Client: The target is a MaoC/PaaZ C-terminal domain-containing protein from Bradyrhizobium.

Target sequence: MARSSQLVVVDDHTPSRALTVDDVVVGDAVEQRVSFNQEMRDAFRIVANDRAPVHDDERFSRDRGFGQPILQGLCVATRFSRLIGMYLPGEYAILEKVDLKFRRPSYLGQEIVFRVTVTRILRPMRVIKVELAAVTDLGEQLAGEAQCLMR

Starting binder: MRVFIQLAENNGKTYEVKVIVDDEKREAEIITTNLNSGEVVDVVPFDMGKQSIDRERVRLLAINVLKDLYGGEVTLLN

Structure prediction before any mutation:
């Protein structure tokens, strides 16, 4: 009855999708490998006006045991906005709730795999629940879940 | 707080799908129990946003949940 779930791998040039709640099945996933650079961190600093020294000051970060400034956790999390809003559930999704756990610090140049996976679909409510993960070779950087309303 | 009970049959077994609605907090929870075994087999909390839940939506949610869990046909019993 329901089709098999699919994993779609996207990059920065992949067009968005206009999926409806009926186009999605539990287990569907999208992922993207992303490395943050200085320009991206600078853009997030402007948006967030986050000047905490653990993100900008090498000495402060070393004194706190990080070796170099860490990325803002919410900067890393911005890629879930892209995956949810463009690909799964996609263009018709409105993000209603996000719950995140920040498990490990992340750094510029690190390759991070972001994945969004459908865990529940409540079709009569037009609700899709997803699991969020950001993973590196060191383990899970971020874990969480989100609820989307399909408009 | 409102509580809806939907009884259903799926694949020869009888289930209770309980939908608990907190209209003040705008939250709901769907609890599915296998009545043959007494086991709770699924719990789905979700935010209602600005939507409402009435008896018809409860019926549709029960069908949705049981089909997602087990596939096959769902027959509503009440």
């Amino acid at each position: 009855m329901a089709r098999s779930s699919q994993l779609v791998v996207v990059d920065d040039h992949t067009p968005s999708r206009a999926l409806t709640v009926d186009d999605v099945v539990v287990g569907d996933a999208v992922e993207q490998r992303v490395s943050f650079n200085q320009e991206m961190r600078d853009a997030f600093r402007i948006v967030a006006n986050d000047r905490a020294p653990v993100h900008d000051d090498e000495r402060f970060s070393r004194d706190r045991g990080f070796g170099q400034p860490i990325l803002q956790g919410l900067c890393v999390a911005t890629r879930f906005s892209r995956l949810i809003g463009m690909y799964l559930p996609g263009e018709y999704a409105i993000l209603e709730k996000v719950d995140l756990k920040f498990r490990r610090p992340s750094y510029l140049g690190q390759e991070i795999v972001f994945r969004v996976t459908v865990t529940r679909i409540l079709r009569p409510m037009r609700v899709i629940k997803v699991e969020l993960a950001a993973v590196t070779d060191l383990g899970e950087q971020l874990a969480g879940e989100a609820q989307c309303l399909m408009r | 707080m409102r509580v809806f009970i939907q009884l259903a049959e799926n694949n020869g077994k009888t289930y209770e799908v309980k939908v608990i609605v907190d209209d003040e907090k705008r939250e709901a929870e769907i609890i599915t129990t296998n009545l043959n075994s007494g086991e709770v087999v699924d719990v789905v909390p979700f935010d209602m946003g600005k939507q409402s839940i009435d008896r018809e939506r409860v019926r549709l949610l029960a069908i949705n949940v049981l089909k997602d869990l087990y596939g096959g046909e769902v027959t509503l019993l009440n």

Consultant: All the structures and binding effects we discuss come from computation, not from measurement.

Client: Following F46→V and I53→F, how does the binder compare with the starting design, our reference?

Consultant: It is predicted to bind worse. On the binder's fourth strand, V46 still meets the target's L122 and M125, while F53, in a loop, keeps the contact with M125. Binder I30 also reaches L122. Valine may cover this hydrophobic patch less fully than phenylalanine, but either edit could be responsible.

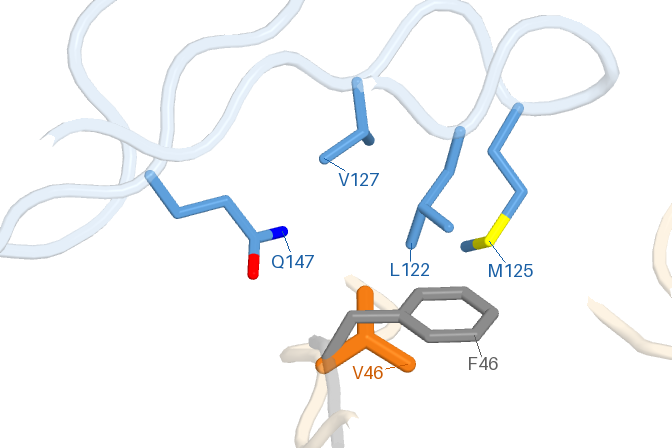
F46→V near target L122, M125, V127 and Q147, with the old side chain gray, the new one orange and the target's residues blue. Throughout, dashed lines are the polar contacts of just the one model drawn; the discussion ignores those that don't recur across predictions.

Client: Summarise the binding consequence of L61→F.

Consultant: Reduced binding is predicted. From the binder's first helix, L61 lies against target L122, P124 and M125. Phenylalanine keeps P124 and M125 but loses L122, and binder N64 loses its hydrogen bond to the backbone of target R123. The rigid ring probably fits less well and disturbs the neighbouring contact.

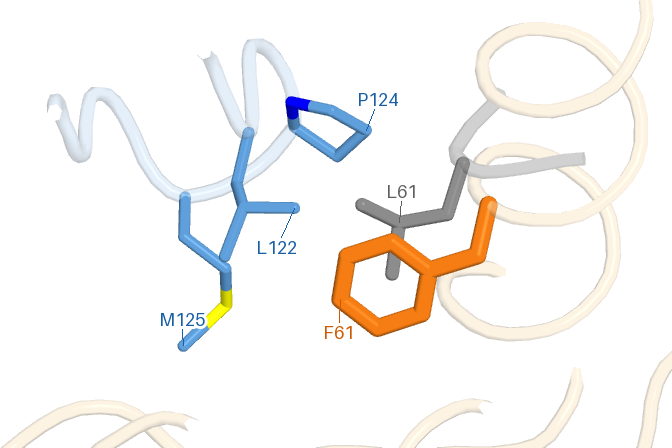
L61→F with target L122, P124 and M125.

Client: If we introduce R57→V, L61→W and K67→I, should we expect an improvement?

Consultant: No, expect a large decline. All three sit in the first helix. In the reference, R57 grazes target P124 and M125, L61 nestles against them, and K67 has no lasting contact. The edited binder cannot be placed reliably on the target. Crowding by tryptophan would fit the phenylalanine result, though the other edits may contribute.

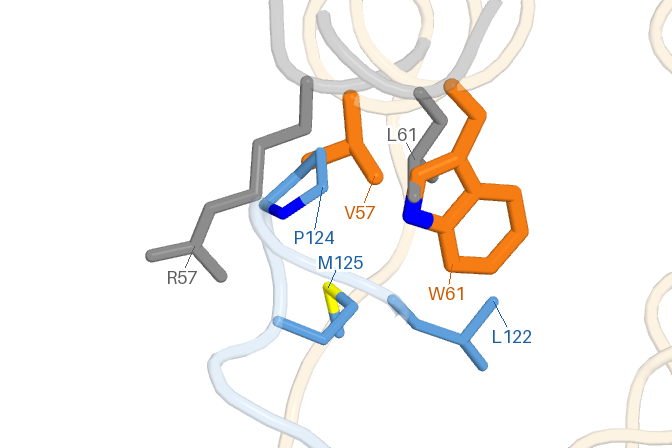
L61→W and R57→V with target L122, P124 and M125.

Client: How does the binder compare with the reference after L61→V?

Consultant: Its predicted binding is worse. V61 touches target P124 and M125 but falls short of L122, and a new contact between binder I30 and L122 does not compensate. With both larger and smaller side chains faring worse, leucine's size and shape seem to suit this spot. Valine is also less comfortable in a helix.

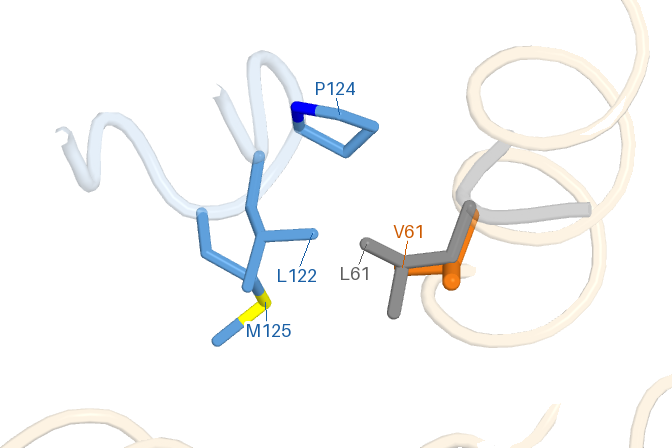
L61→V with target L122, P124 and M125.

Client: What is the binding consequence of P45→A, S52→G and D68→N?

Consultant: Modelled binding is reduced. The binder's strand keeps its backbone hydrogen bond from position 45 to target K129, and loop position 52 still only brushes M125. In the helix, N68 turns a faint contact with target I121 into a hydrogen bond to its backbone, and binder V43 gains a backbone hydrogen bond to R120. These gains do not explain the decline. Losing proline and adding glycine might make the binder too flexible.

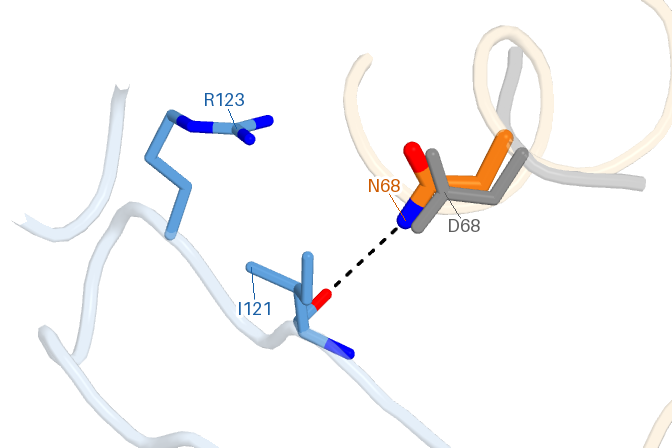
D68→N with target I121 and R123.

Client: Would I53→V improve the binder?

Consultant: No, expect no meaningful change. Valine rests against target M125 as isoleucine does, so this loop position apparently can spare a methyl group. The starting design remains the reference.

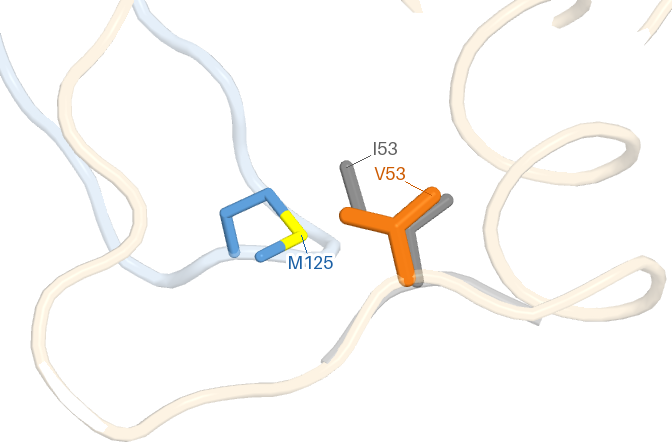
I53→V with target M125.

Client: Following Q51→G, how does the binder compare?

Consultant: It is expected to bind worse than the reference. Q51, in the same binder loop, both lies against target M125 and hydrogen-bonds to its backbone. Glycine maintains neither interaction. Glutamine likely suits the site because its length provides contact surface while its amide pairs with the exposed backbone.

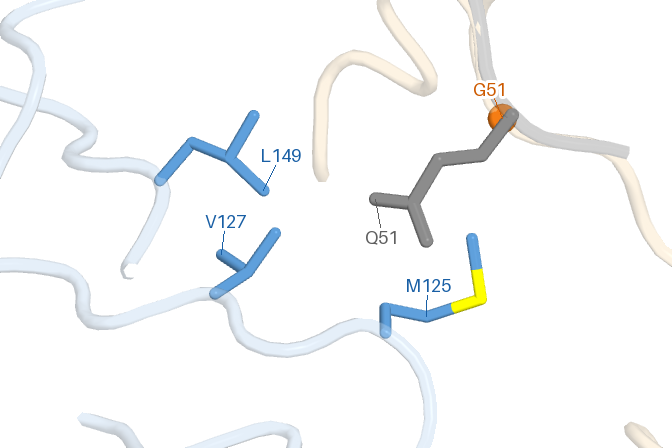
Q51→G with target M125, V127 and L149.

Client: Summarise the effect of F46→G with R57→A.

Consultant: Greatly reduced binding is predicted, with no dependable arrangement for the complex. The edits remove the binder's ring against target L122 and M125 and shorten a side chain that skims P124 and M125. I suspect the missing ring matters more, since glycine leaves a gap and tends to destabilise strands, but this pair cannot separate the causes.

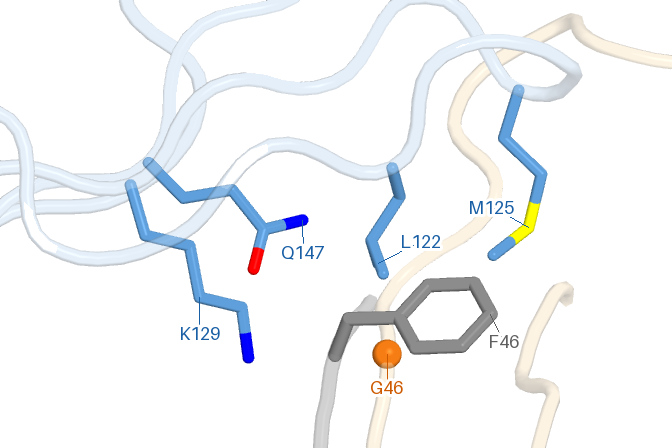
F46→G with target L122, M125, K129 and Q147.

Client: Should we expect a gain from D47→K, G49→H and N64→I?

Consultant: No, expect a steep decline. In the reference, binder D47 forms a backbone hydrogen bond to target Q147, and loop residue G49 just reaches E96. N64 touches P124 and hydrogen-bonds to the backbones of I121 and R123. After the edits, the binder's position is too uncertain to assign contacts. Isoleucine's side chain cannot hydrogen-bond, which is one plausible cause among the three edits.

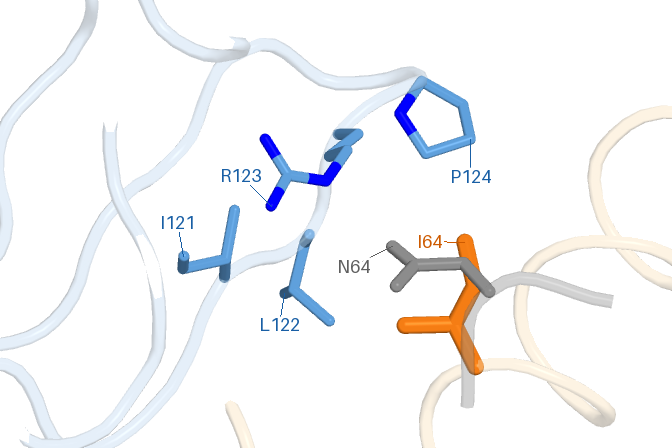
N64→I with target I121, L122, R123 and P124.

Client: How does D47→Y compare with the reference?

Consultant: It is predicted to bind better. The binder's strand keeps its backbone hydrogen bond to target Q147, and the tyrosine now leans against E96. A neutral ring probably helps by adding contact surface and removing a negative charge near that glutamate. This design becomes the reference, so Y47 carries forward.

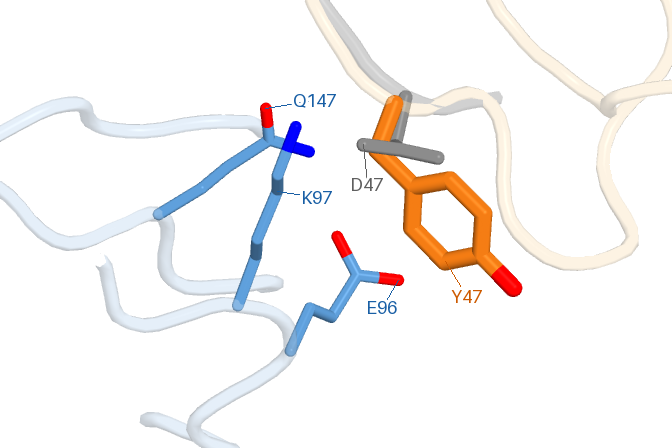
D47→Y with target E96, K97 and Q147.

Client: What do D42→L and P45→E do to binding?

Consultant: They sharply reduce it in the prediction. D42, on the binder's fourth strand, forms a salt bridge with target R120, whereas leucine makes only glancing contact. E45 keeps the backbone hydrogen bond to K129 but adds no salt bridge with it. The lost charge pair is a likely cause, although this is also another losing design that replaces P45.

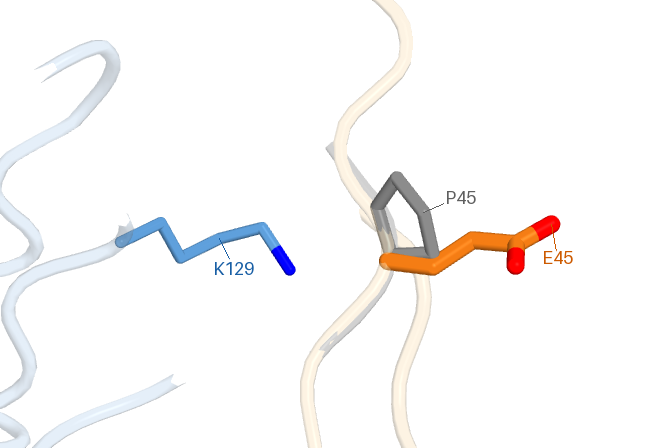
P45→E with target K129.

Client: If we introduce D42→G and N64→Y, should the binder improve?

Consultant: No, expect a large drop. Glycine loses the salt bridge and has no stable contact with the target. Y64 spreads across target I121, L122, R123 and P124 and hydrogen-bonds to the backbone of I121, but not to that of R123. The broader contact does not rescue the design. Both designs lacking D42 fare badly, which suggests its charge matters, though neither changes it alone.

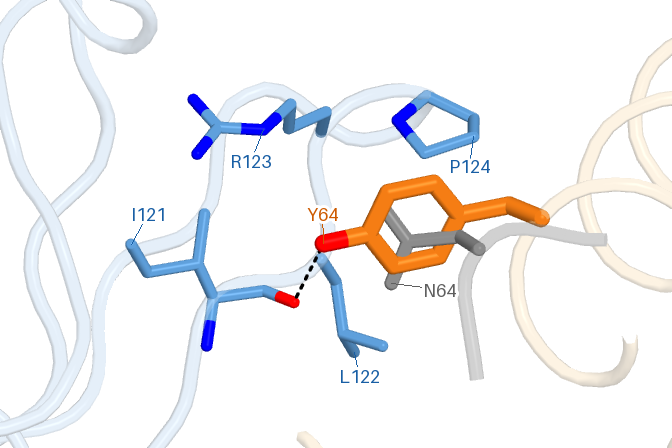
N64→Y with target I121, L122, R123 and P124.

Client: Following R55→Q and R57→M, how does the binder compare?

Consultant: It binds better than the reference in the prediction. Position 55 of the binder's helix stays clear of the target. M57 lies against target P124 and M125, as R57 does in the current reference, and binder I30 gains contact with L122. Methionine plausibly suits this nonpolar surface better, and shedding positive charge may help near the target's arginines. Neither edit can take sole credit, and both enter the new reference.

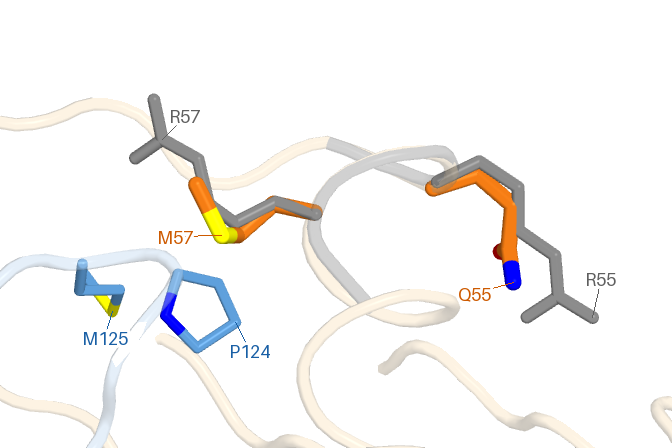
R57→M and R55→Q with target P124 and M125.

Client: Summarise the consequence of F46→Q.

Consultant: Reduced binding is expected. Q46 still touches target L122 and M125 and adds hydrogen bonds to K129 and Q147. However, binder I30 loses L122, and binder N64 loses its bond to the R123 backbone. This single edit suggests that new polar contacts cannot replace a large hydrophobic ring here, consistent with the designs carrying valine or glycine.

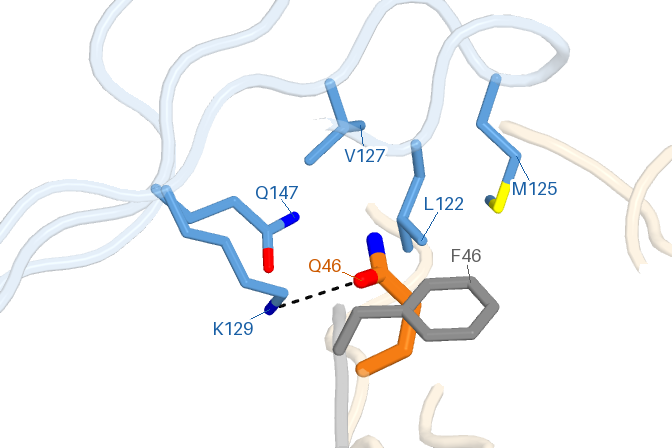
F46→Q with target L122, M125, V127, K129 and Q147.

Client: Should I53→V with M57→L bring an improvement?

Consultant: No, expect about the same binding. L57 covers target P124 and M125 as methionine does. V53 slips away from M125 and binder I30 from L122, while binder E27 gains a salt bridge with target K97. These shifts may offset each other, or each may matter little. The reference keeps I53 and M57.

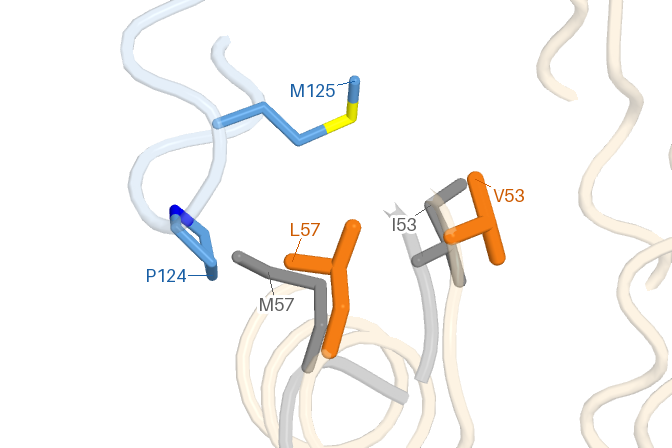
M57→L and I53→V with target P124 and M125.

Client: How does the binder compare after N11→Q, K50→E and N64→D?

Consultant: It is predicted to bind better than the reference. Binder loop positions 11 and 50 have no persistent target contact before or after. D64 retains the contact with target P124 and the hydrogen bond to the R123 backbone, and now also lies against R123 and forms a salt bridge with it. Binder D68 gains a salt bridge to the same arginine. Aspartate adds a complementary charge at nearly asparagine's size, which likely explains the gain, although the loop edits may contribute. All three carry into the new reference.

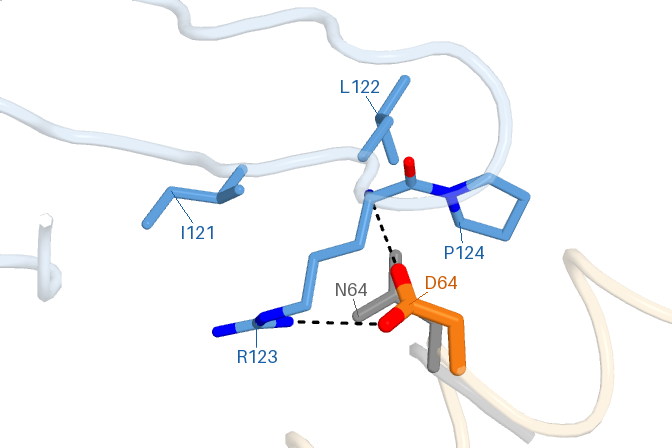
N64→D with target I121, L122, R123 and P124.

Client: What is the binding consequence of I30→V, M48→H and I53→W?

Consultant: Predicted binding is much reduced. V30, on the binder's third strand, no longer reaches target L122, and H48 loses the loop's faint contact with E96. W53 still meets M125, but binder L61 loses P124. Tryptophan may crowd the helix aside, and the earlier design with phenylalanine at 53 also fares worse, but both come with other edits. The reference stands.

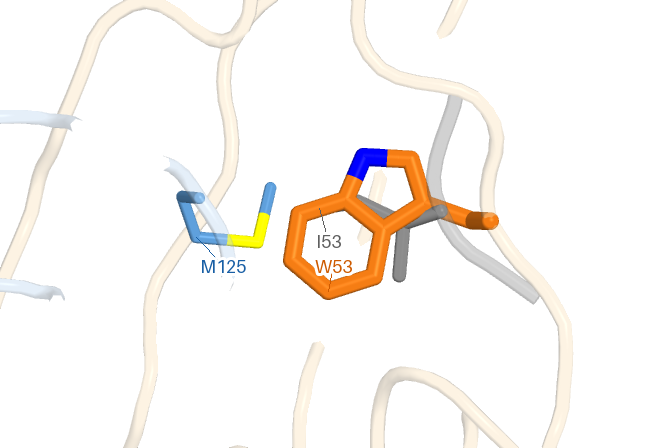
I53→W with target M125.

Client: Which design is best overall?

Consultant: The one combining N11→Q, D47→Y, K50→E, R55→Q, R57→M and N64→D. It is predicted to bind far better than the starting design, and its interface is modelled with confidence.

Final binder: MRVFIQLAENQGKTYEVKVIVDDEKREAEIITTNLNSGEVVDVVPFYMGEQSIDQEMVRLLAIDVLKDLYGGEVTLLN

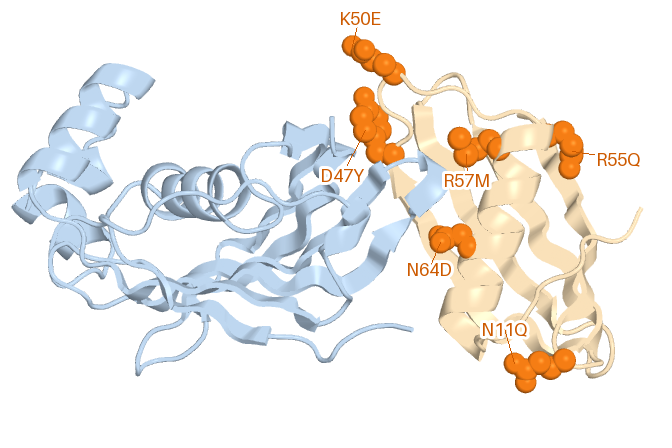
The whole final complex, with the target pale blue, the binder pale orange and the side chains that differ from the start as orange spheres.

Client: What does this target want from a binder?

Consultant: The predictions favor hydrophobic side chains fitted closely around the target's L122, P124 and M125. On the binder, that means phenylalanine at 46 and leucine at 61, supported by I30, V44 and L60. Methionine or leucine appears to serve at 57, and isoleucine or valine at 53.

Around that patch, they favor acidic binder residues facing the target's arginines: D42 for R120, and D64 and D68 for R123. Binder Q51 supplies a hydrogen bond to the M125 backbone. The binder's fourth strand makes backbone hydrogen bonds from P45 to target K129 and from Y47 to Q147, with tyrosine preferred over aspartate beside E96.

They disfavor a small or polar residue at 46, a ring or valine at 61, and glycine at 51. With less certainty, since those edits come in combinations, they also argue against replacing D42 or P45, putting an aromatic residue at 53, or placing isoleucine or tyrosine at 64. Extra hydrogen bonds or broader contact do not reliably improve predicted binding, especially when they cost hydrophobic fit or a salt bridge.